Client: The target is an AlpA family phage regulatory protein from an unclassified Acidovorax.

Target sequence: MALKAIPIQPDGADTDVPLKLIRRAELANMLGISRSMTYLKGKPDSRYFDPLFPVPIRIGVRMRCFLLSDVKKYLDALAQQRLAA

Starting antibody Fv, numbered sequentially along each chain: VH: EVQLVQSGAEVKKPGESLKISCKGSGYTFTDYAIGWVRQMPGKGLEWMGFIDPEDGNTNYAPSFQGQVTISADKSISTAYLQWSSLKASDTAMYYCARSASPKNPMLLGSWGQGTLVTVSS VL: DIQMTQSPSSLSASVGDRVTITCRASQSVSLLLAWYQQKPGKAPKLLIYAADRLQSGVPSRFSGSGSGTDFTLTISSLQPEDFATYYCQQNLIAPATFGQGTKVEIK

Backbone model:
């Protein structure tokens, strides 16, 4: 199931962002990109490398997830970067 | 291996022109911006600007706008920094650097070795 | 233009010391803050990007923190090869200004 989008605004507000883990497939859906692209955005040697892209955290033995708060910080930073362009 | 090799040291007189080069290798040259950084003797780093080699688009710091020209020849994977009329105050070390990511041309990943430019009467 | 102010301008420290350098932006730069190391006679080297992300090949004793206007570079246990000048740089808004530098010297 896709997580409902949290409004993305360049104000840095985090008062109502829940502490929540999301999986890579859900992140891909939220960003409108392929799951493969979410790996490429995190790889320093990739031409798709995005220095701001959220870093996954390890849960359990082999599960990697993203903090929703980190995704919000990423989207806020992207918004600031576009406004500055 | 990403490498940026800059042209050699220059000793010039005021009023002369100069074009220094920065050749990139080990990566697709047009995928990454090339930035230029000045360091005057005993001083810190100053961001001068960058070029996107794919389309030739440039961005200059205000203090360097109109003072230098940043250009590139993508056919030979080379960026240039150029003065039409040097001043003694242009004496400095000049570095080129490749962006660490196509997404941010101002984040400087790999650096050239520097080109020392000395301008004296 | 965004002014970047580093503190201190210089410091003396011994091998094994914990070293902390701060960088303050005149307005928010979000996470778009990098740290560079420069040794005498050498080109600068990227250490930290996006405020707290370690560049490949950089030792884990280096770390970064902060967002917005206040940022910190920490060296947890100073090594002989860490005596250098350190620069912060914001890369949100052109011109991508550097701080004035912090020289770390041997005591």
């Amino acid at each position: 199931m896709a997580l409902k989008a949290i409004p993305i605004q360049p104000d840095g507000a985090d008062t109502d962002v829940p502490l929540k883990l999301i999986r890579r497939a859900e992140l891909a859906n939220m960003l409108g990109i392929s799951r493969s692209m979410t790996y490429l955005k995190g790889k320093p040697d990739s031409r798709y490398f995005d220095p701001l892209f959220p870093v996954p955290i390890r849960i359990g033995v082999r599960m990697r997830c993203f903090l929703l708060s980190d995704v919000k910080k990423y989207l806020d930073a992207l918004a600031q970067q576009r406004l500055a362009a | 291996e990403v490498q940026l090799v800059q042209s050699g040291a220059e000793v010039k007189k005021p009023g002369e022109s100069l074009k220094i080069s920065c050749k990139g290798s080990g990566y697709t040259f047009t995928d990454y911006a090339i930035g230029w950084v000045r360091q005057m003797p005993g001083k810190g780093l100053e961001w001068m600007g960058f070029i996107d080699p794919e389309d030739g688009n440039t961005n200059y710091a205000p203090s360097f706008q109109g003072q230098v020209t940043i250009s590139a020849d993508k056919s030979i994977s080379t960026a240039y920094l150029q003065w039409s009329s040097l001043k003694a105050s242009d004496t400095a070390m000049y570095y080129c650097a490749r962006s660490a990511s196509p997404k941010n041309p101002m984040l400087l990943g790999s650096w050239g070795q520097g080109t020392l430019v000395t301008v004296s009467s | 233009d965004i002014q970047m102010t580093q503190s201190p301008s210089s410091l003396s420290a011994s091998v094994g010391d914990r070293v902390t350098i701060t960088c303050r932006a005149s307005q928010s730069v979000s996470l778009l803050l990098a740290w560079y190391q420069q040794k005498p006679g050498k080109a600068p080297k990227l250490l930290i990007y996006a405020a707290d992300r370690l560049q490949s090949g950089v030792p884990s004793r280096f770390s970064g923190s902060g967002s917005g206007t206040d940022f910190t570079l920490t060296i947890s246990s100073l090594q002989p090869e860490d005596f250098a000048t350190y620069y912060c740089q914001q890369n949100l808004i052109a011109p991508a200004t550097f701080g004035q530098g912090t020289k770390v010297e041997i005591k």

Consultant: Every structure and outcome here is inferred from a computer prediction, not measured.

Client: Compare the starting design with a variant carrying heavy Ala100 to Leu, light Ser30 to Asp and light Tyr49 to Gln. Which is predicted to bind more tightly?

Consultant: The starting design is predicted to, by far. The variant has no reliable placement on the target. Heavy Ala100 and light Ser30 only graze the target, whereas light Tyr49, a framework residue, lies against target Phe49 and Pro51. Losing that ring could be costly, but the three substitutions can't be separated.

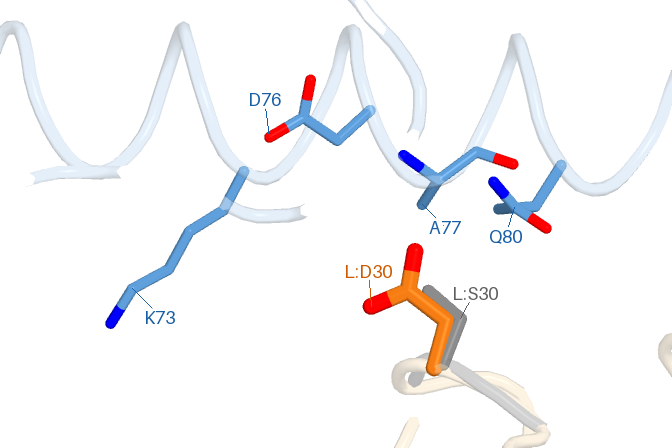
Light Ser30 to Asp, overlaid on the earlier pose near target Lys73, Asp76, Ala77 and Gln80, with the old side chain gray, the new one orange and target residues blue. These views use one predicted model apiece and draw its polar contacts as dashes; the description keeps to bonds found in a majority of the models.

Client: What do light Leu32 to Pro and light Tyr49 to Val do to predicted binding?

Consultant: They sharply weaken predicted binding, leaving no dependable pose. Light Leu32, in CDR-L1, rests on target Leu52 and Gln81. Proline may distort that loop, and valine lacks tyrosine's reach toward target Phe49 and Pro51.

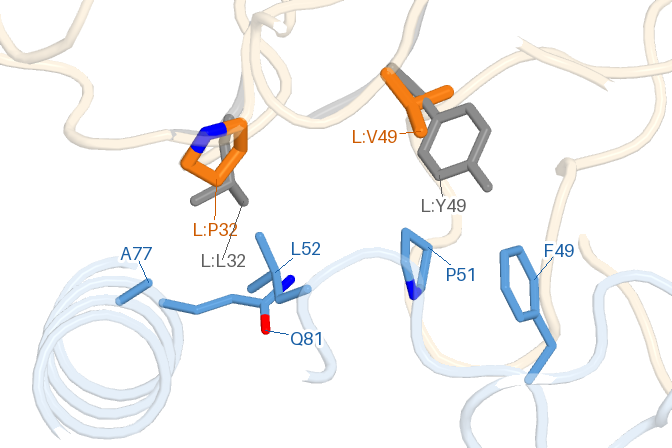
Light Leu32 to Pro and Tyr49 to Val, overlaid on the earlier pose near target Phe49, Pro51, Leu52 and Gln81.

Client: What are heavy Lys103 to Asp, light Leu32 to Tyr and light Leu92 to Tyr likely to do?

Consultant: Greatly diminish binding, the prediction says. Heavy Lys103, in CDR-H3, touches target Asp50 and sits near target Lys41, so aspartate could simply trade one charge repulsion for another. Both light leucines contact target Gln81, and their replacements are bulkier. Without a trustworthy pose, the cause stays open.

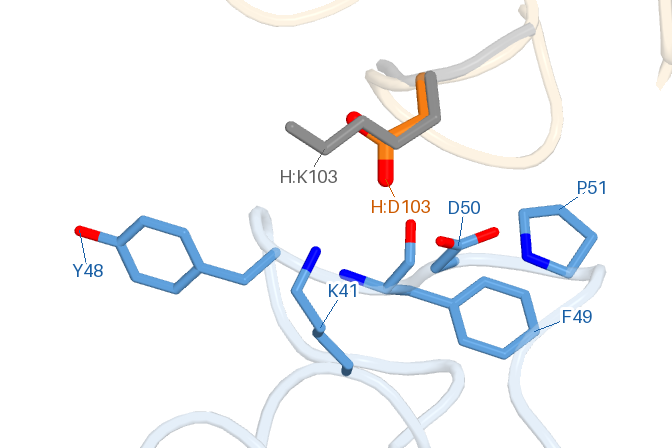
Heavy Lys103 to Asp, overlaid on the earlier pose near target Lys41, Asp50 and Pro51.

Client: Are light Leu92 to His and light Ile93 to Tyr expected to make the antibody stick better?

Consultant: No, modelled binding is far worse, and the complex is uncertain. In CDR-L3, Leu92 lies along target Gln80, Gln81 and Ala84, and Ile93 also meets Ala84. Two rings may fit this helix less well than the aliphatic pair.

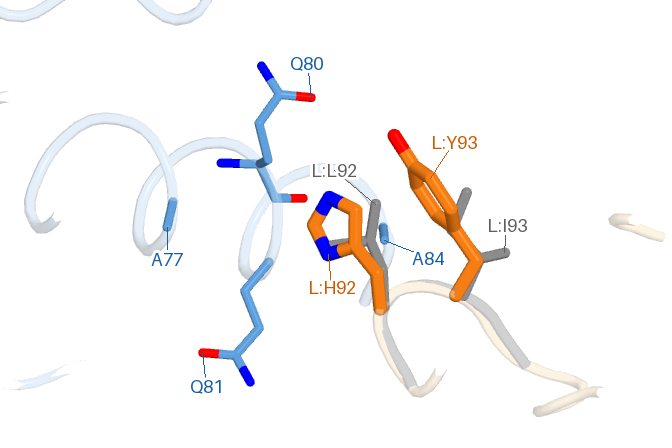
Light Leu92 to His and Ile93 to Tyr, overlaid on the earlier pose near target Gln80, Gln81 and Ala84.

Client: Which is predicted to bind more tightly, the incumbent or a variant with heavy Asn104 to Leu, light Leu32 to Ile and light Arg53 to Leu?

Consultant: The incumbent, still the starting design, by a wide predicted margin. The variant finds no convincing pose. Light Arg53, in CDR-L2, hydrogen-bonds to the backbone of target Pro51, Leu52 and Phe53, which a leucine side chain cannot do. That is my main suspect, though light 32 changes shape too. Heavy Asn104 only brushes target Gln81.

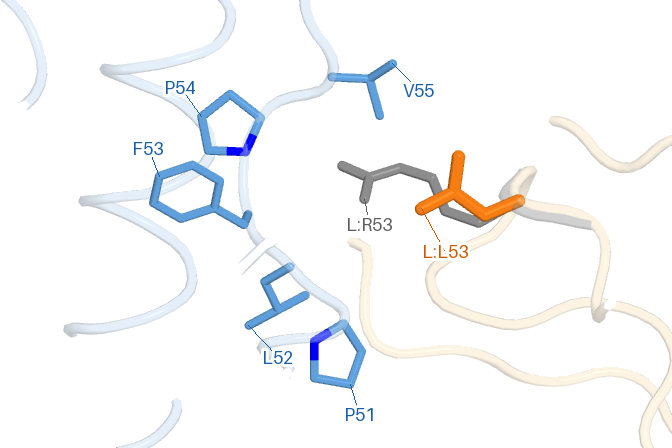
Light Arg53 to Leu, overlaid on the earlier pose beside target Pro51 through Val55.

Client: What does heavy Tyr32 to Phe do?

Consultant: It strengthens predicted binding, and this variant becomes the incumbent. The CDR-H1 tyrosine grazes target Ser46 and Arg47, and phenylalanine adds a faint contact with target Asp45. Dropping the hydroxyl may let the ring settle against that loop, but such light contacts don't fully explain the gain.

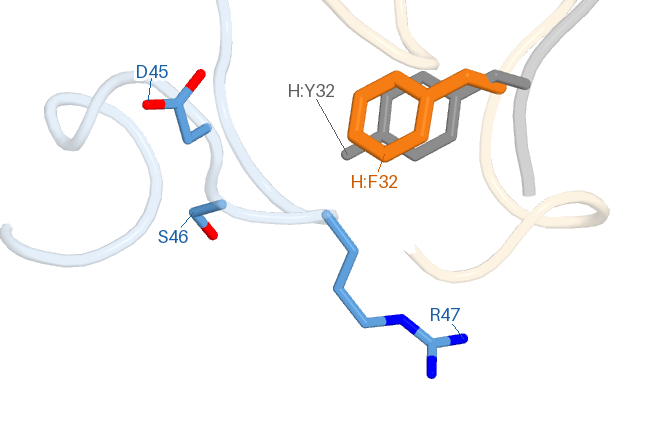
Heavy Tyr32 to Phe beside target Asp45, Ser46 and Arg47.

Client: What's light Ser30 to Thr likely to do?

Consultant: Likely diminish predicted binding severely, with no reliable pose. In the incumbent, this serine sits against target Gln80. Threonine's extra methyl might crowd the spot or shift CDR-L1, though one contact hardly accounts for so large a loss.

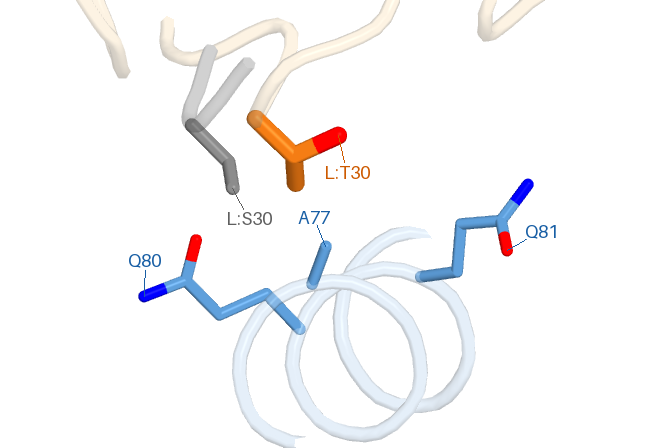
Light Ser30 to Thr near target Ala77, Gln80 and Gln81.

Client: Do heavy Ser101 to Arg and heavy Lys103 to Leu improve the modelled grip?

Consultant: No, expected binding is much worse, and the placement becomes doubtful. Heavy Ser101 hydrogen-bonds to the backbone of target Phe49 and nestles against Phe49 and Pro51, where arginine may be too large. Leucine at heavy 103 also removes the positive charge beside target Asp50 and Lys41.

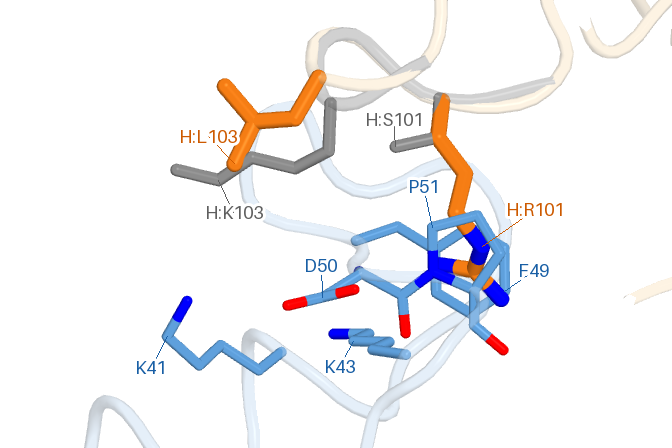
Heavy Ser101 to Arg and Lys103 to Leu, overlaid on the earlier pose near target Lys41, Phe49, Asp50 and Pro51.

Client: Compare the incumbent with heavy Asp52 to Glu, heavy Lys103 to Ile and light Leu32 to Tyr together. Which is expected to bind more tightly?

Consultant: The incumbent is predicted to. Light Tyr32 keeps leucine's contacts and adds hydrogen bonds to target Gln81 and the backbone of target Ala77. Heavy Ile103 touches target Asp50 and Pro51, and heavy 52 makes no lasting contact either way. However, heavy Ser101 loses its packing on target Phe49, and light Leu92 leaves target Gln80. New hydrogen bonds don't guarantee a net gain.

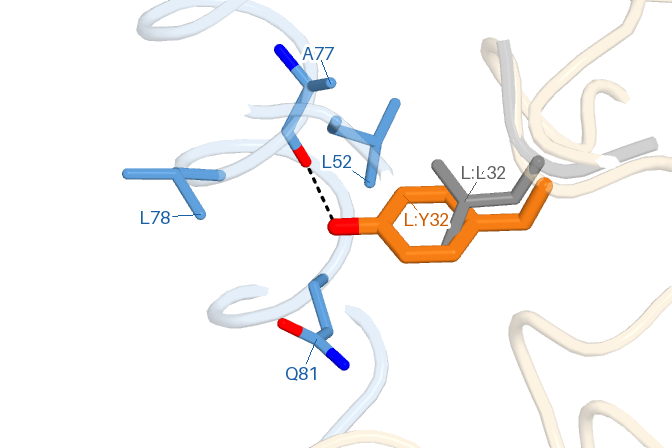
Light Leu32 to Tyr among target Leu52, Ala77, Leu78 and Gln81.

Client: What do heavy Ala100 to Ile, heavy Pro102 to Phe and light Leu32 to Tyr do?

Consultant: They strengthen modelled binding, and all three carry forward. Heavy Ile100 packs against target Phe49, which alanine only skims. Heavy Phe102 lies on target Arg47 as proline does, but offers an aromatic face, a good partner for arginine. Light Tyr32 spans target Leu52, Ala77 and Gln81 and hydrogen-bonds to the Ala77 backbone. The credit belongs to the set.

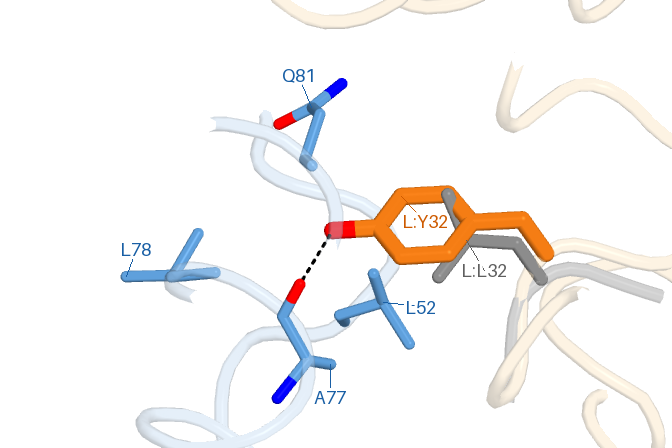
Light Leu32 to Tyr beside target Leu52, Ala77, Leu78 and Gln81.

Client: What are heavy Arg98 to Lys and light Leu92 to Asp likely to do?

Consultant: Likely diminish binding, as modelled. The incumbent's heavy Arg98 forms a salt bridge with target Asp45, which the shorter lysine doesn't sustain despite its matching charge. Light Asp92 gains a hydrogen bond to target Gln80 but gives up leucine's packing on target Gln81 and Ala84. Either loss could matter.

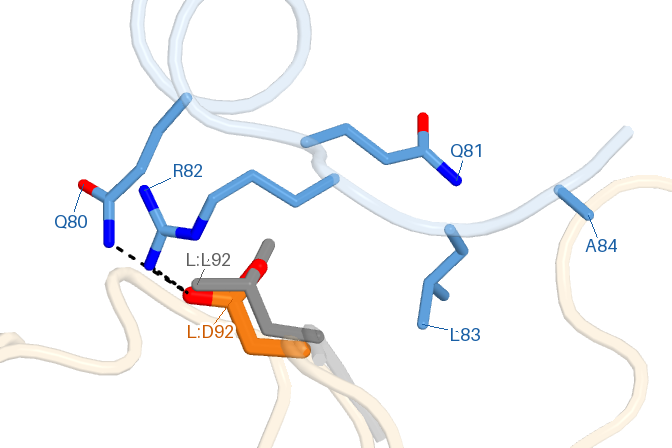
Light Leu92 to Asp near target Gln80, Gln81 and Ala84.

Client: Are heavy Ser101 to Asp, light Tyr49 to Met and light Arg53 to Tyr predicted to make it stick better?

Consultant: No, predicted binding falls steeply, and no credible pose emerges. All three original residues meet target Pro51, and heavy Ser101 and light Arg53 both hydrogen-bond to this loop's backbone. The variant probably disrupts those bonds while bringing a charge to a largely nonpolar patch.

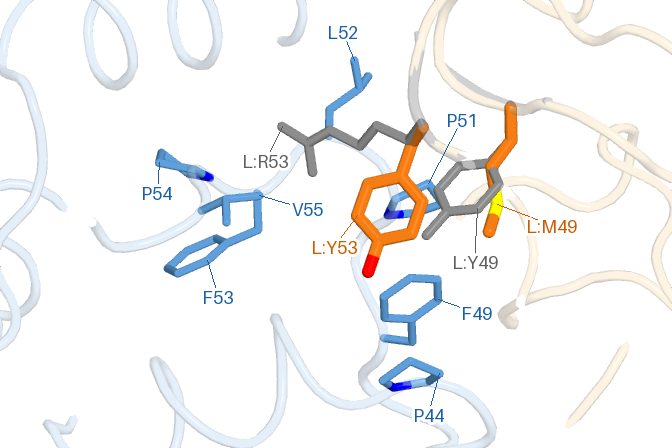
Light Tyr49 to Met and Arg53 to Tyr, overlaid on the earlier pose near target Phe49, Pro51, Leu52 and Phe53.

Client: Which is predicted to bind more tightly, the incumbent or a light Tyr32 to Ser variant?

Consultant: The incumbent, as computed. Serine keeps none of tyrosine's contacts with target Leu52, Ala77 and Gln81, and a new backbone hydrogen bond from heavy Thr30 to target Arg47 doesn't compensate. This lone substitution suggests that a hydroxyl is not enough without the ring's bulk and reach.

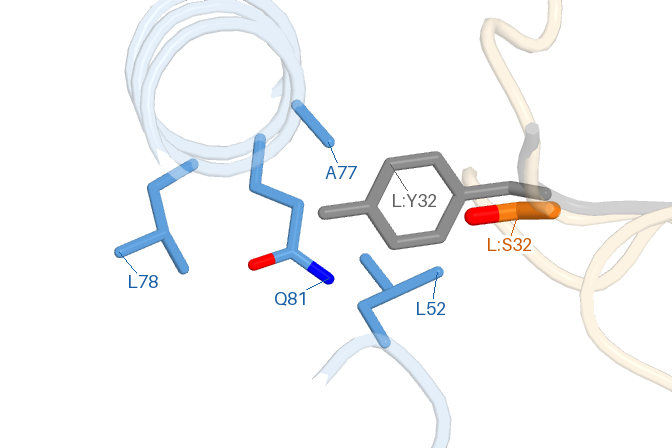
Light Tyr32 to Ser near target Leu52, Ala77, Leu78 and Gln81.

Client: What do heavy Pro105 to Val and light Leu92 to Tyr do?

Consultant: They weaken predicted binding. Light Tyr92 hydrogen-bonds to the backbone of target Gln80 but loses target Ala84. Nearby, light Ser30 comes off target Gln80 and light Tyr32 stops packing on target Ala77, so the new ring may displace its neighbors. Heavy 105 has no stable target contact either way, though removing proline could loosen CDR-H3.

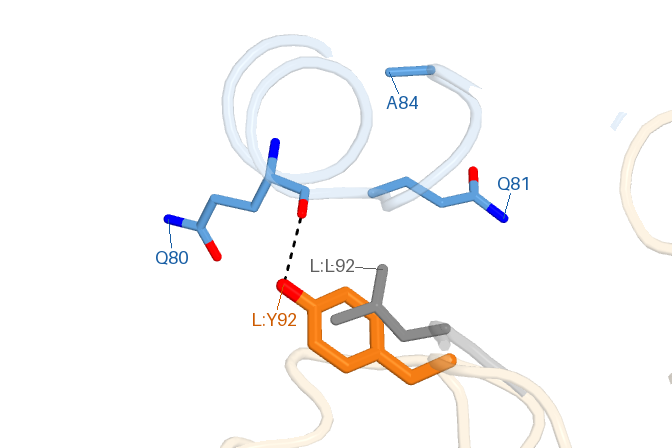
Light Leu92 to Tyr beside target Gln80, Gln81 and Ala84.

Client: What are light Tyr32 to Pro and light Arg53 to Ser likely to do?

Consultant: Likely diminish predicted binding drastically, and the placement is unreliable. Both original residues touch target Leu52 and hydrogen-bond to the target's backbone. Proline has no side-chain donor, and serine is probably too short to bridge target Pro51 through Phe53.

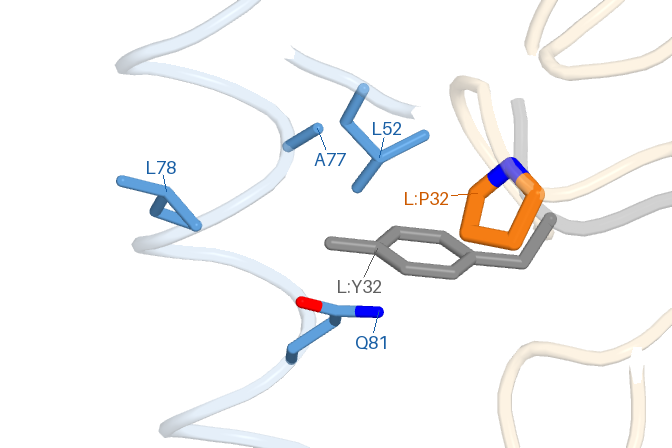
Light Tyr32 to Pro, overlaid on the earlier pose near target Leu52, Ala77 and Gln81.

Client: Does heavy Phe102 to Trp improve computed binding?

Consultant: No, predicted binding stays roughly level, so phenylalanine remains. Tryptophan only skims target Arg47, and heavy Arg98 loses its salt bridge with target Asp45, while heavy Ile100 gains contact with target Pro51. These shifts may offset one another.

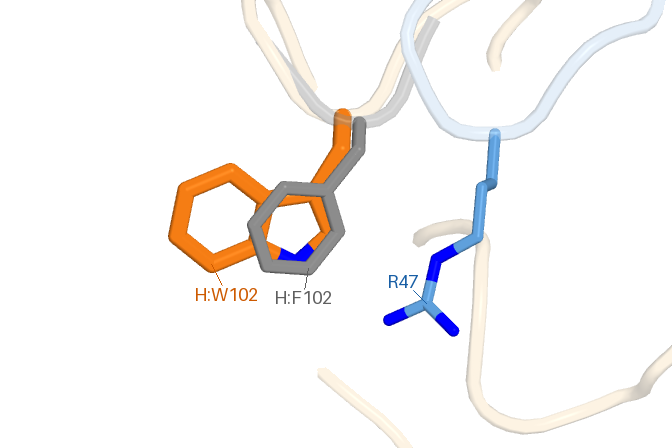
Heavy Phe102 to Trp beside target Arg47.

Client: Compare the incumbent with a variant carrying heavy Phe32 to Ile and light Arg53 to Lys. Which is expected to bind more tightly?

Consultant: The incumbent has the stronger predicted binding. Light Lys53 preserves arginine's backbone hydrogen bonds. Heavy Ile32, however, loses the packing that phenylalanine now makes on target Asp45 and Ser46. The salt bridges from heavy Asp31 to target Arg47 and heavy Arg98 to target Asp45 also vanish. That points toward the heavy substitution without isolating it.

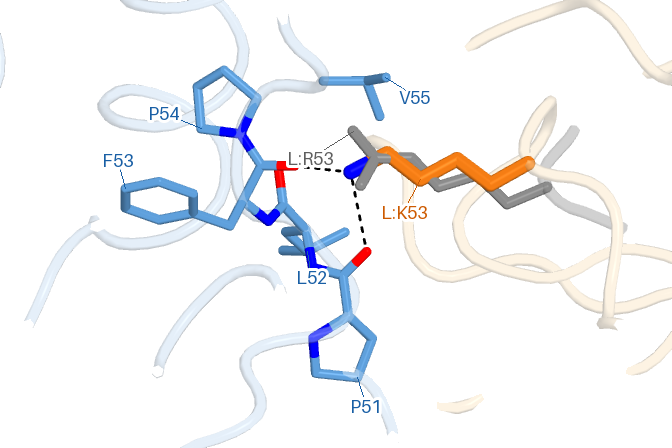
Light Arg53 to Lys beside target Pro51 through Val55.

Client: What do light Leu92 to Ile and light Ile93 to Lys do?

Consultant: They strengthen predicted binding, and both are kept. Light Ile92 still rests on target Gln81 and Ala84, and light Lys93 on Ala84, with no salt bridge. The gains lie next door, where light Ser28 hydrogen-bonds to target Gln80 and light Tyr32 to target Gln81. The pair may help CDR-L1 sit better against the helix.

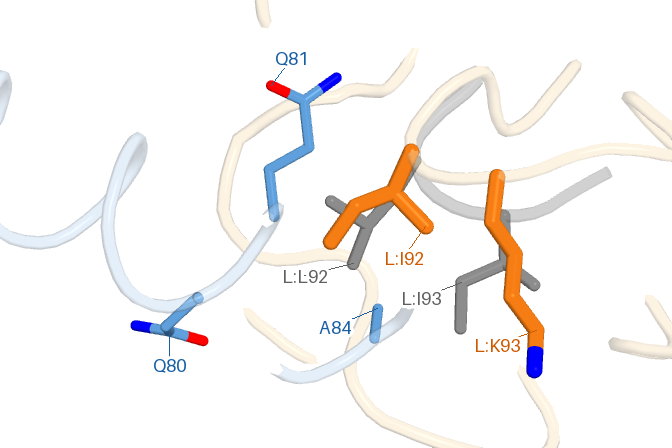
Light Leu92 to Ile and Ile93 to Lys beside target Gln80, Gln81 and Ala84.

Client: Which design is best overall?

Consultant: That last variant, which has a confidently modelled interface and far better predicted binding than the start. It carries heavy Tyr32 to Phe, Ala100 to Ile and Pro102 to Phe, plus light Leu32 to Tyr, Leu92 to Ile and Ile93 to Lys.

Final sequence: VH: EVQLVQSGAEVKKPGESLKISCKGSGYTFTDFAIGWVRQMPGKGLEWMGFIDPEDGNTNYAPSFQGQVTISADKSISTAYLQWSSLKASDTAMYYCARSISFKNPMLLGSWGQGTLVTVSS VL: DIQMTQSPSSLSASVGDRVTITCRASQSVSLYLAWYQQKPGKAPKLLIYAADRLQSGVPSRFSGSGSGTDFTLTISSLQPEDFATYYCQQNIKAPATFGQGTKVEIK

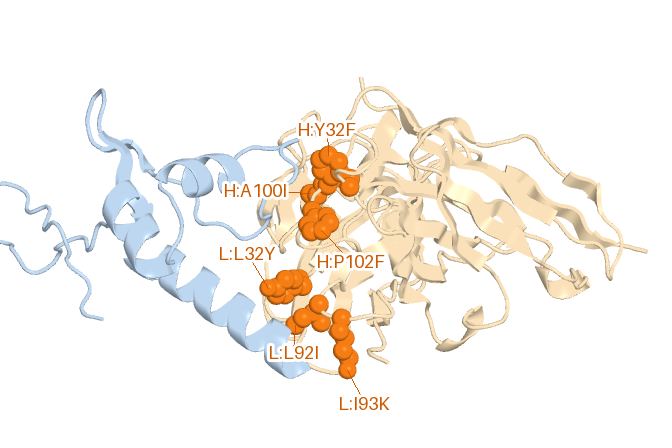
The whole final complex, with the target pale blue, the antibody pale orange and side chains that differ from the start as orange spheres.

Client: What does this target want from a binder?

Consultant: The predictions favor holding three patches. At target Asp45 to Arg47, they favor phenylalanines at heavy 32 and 102, with salt bridges from heavy Asp31 and Arg98.

At target Phe49 to Phe53, they favor nonpolar packing from heavy Ile100, heavy Leu107 and light Tyr49, plus backbone hydrogen bonds from a small heavy Ser101 and a long, positive donor at light 53.

Along the target helix from Ala77 to Ala84, they favor tyrosine at light 32, serines at light 28 and 30, and an aliphatic side chain at light 92, paired here with Lys93.

They argue against threonine at light 30 and serine or proline at light 32. Replacing heavy Ser101, heavy Lys103 or light Tyr49, removing the charge at light 53, or putting a ring or an acid at light 92 also looks risky, although those changes appear only in combinations.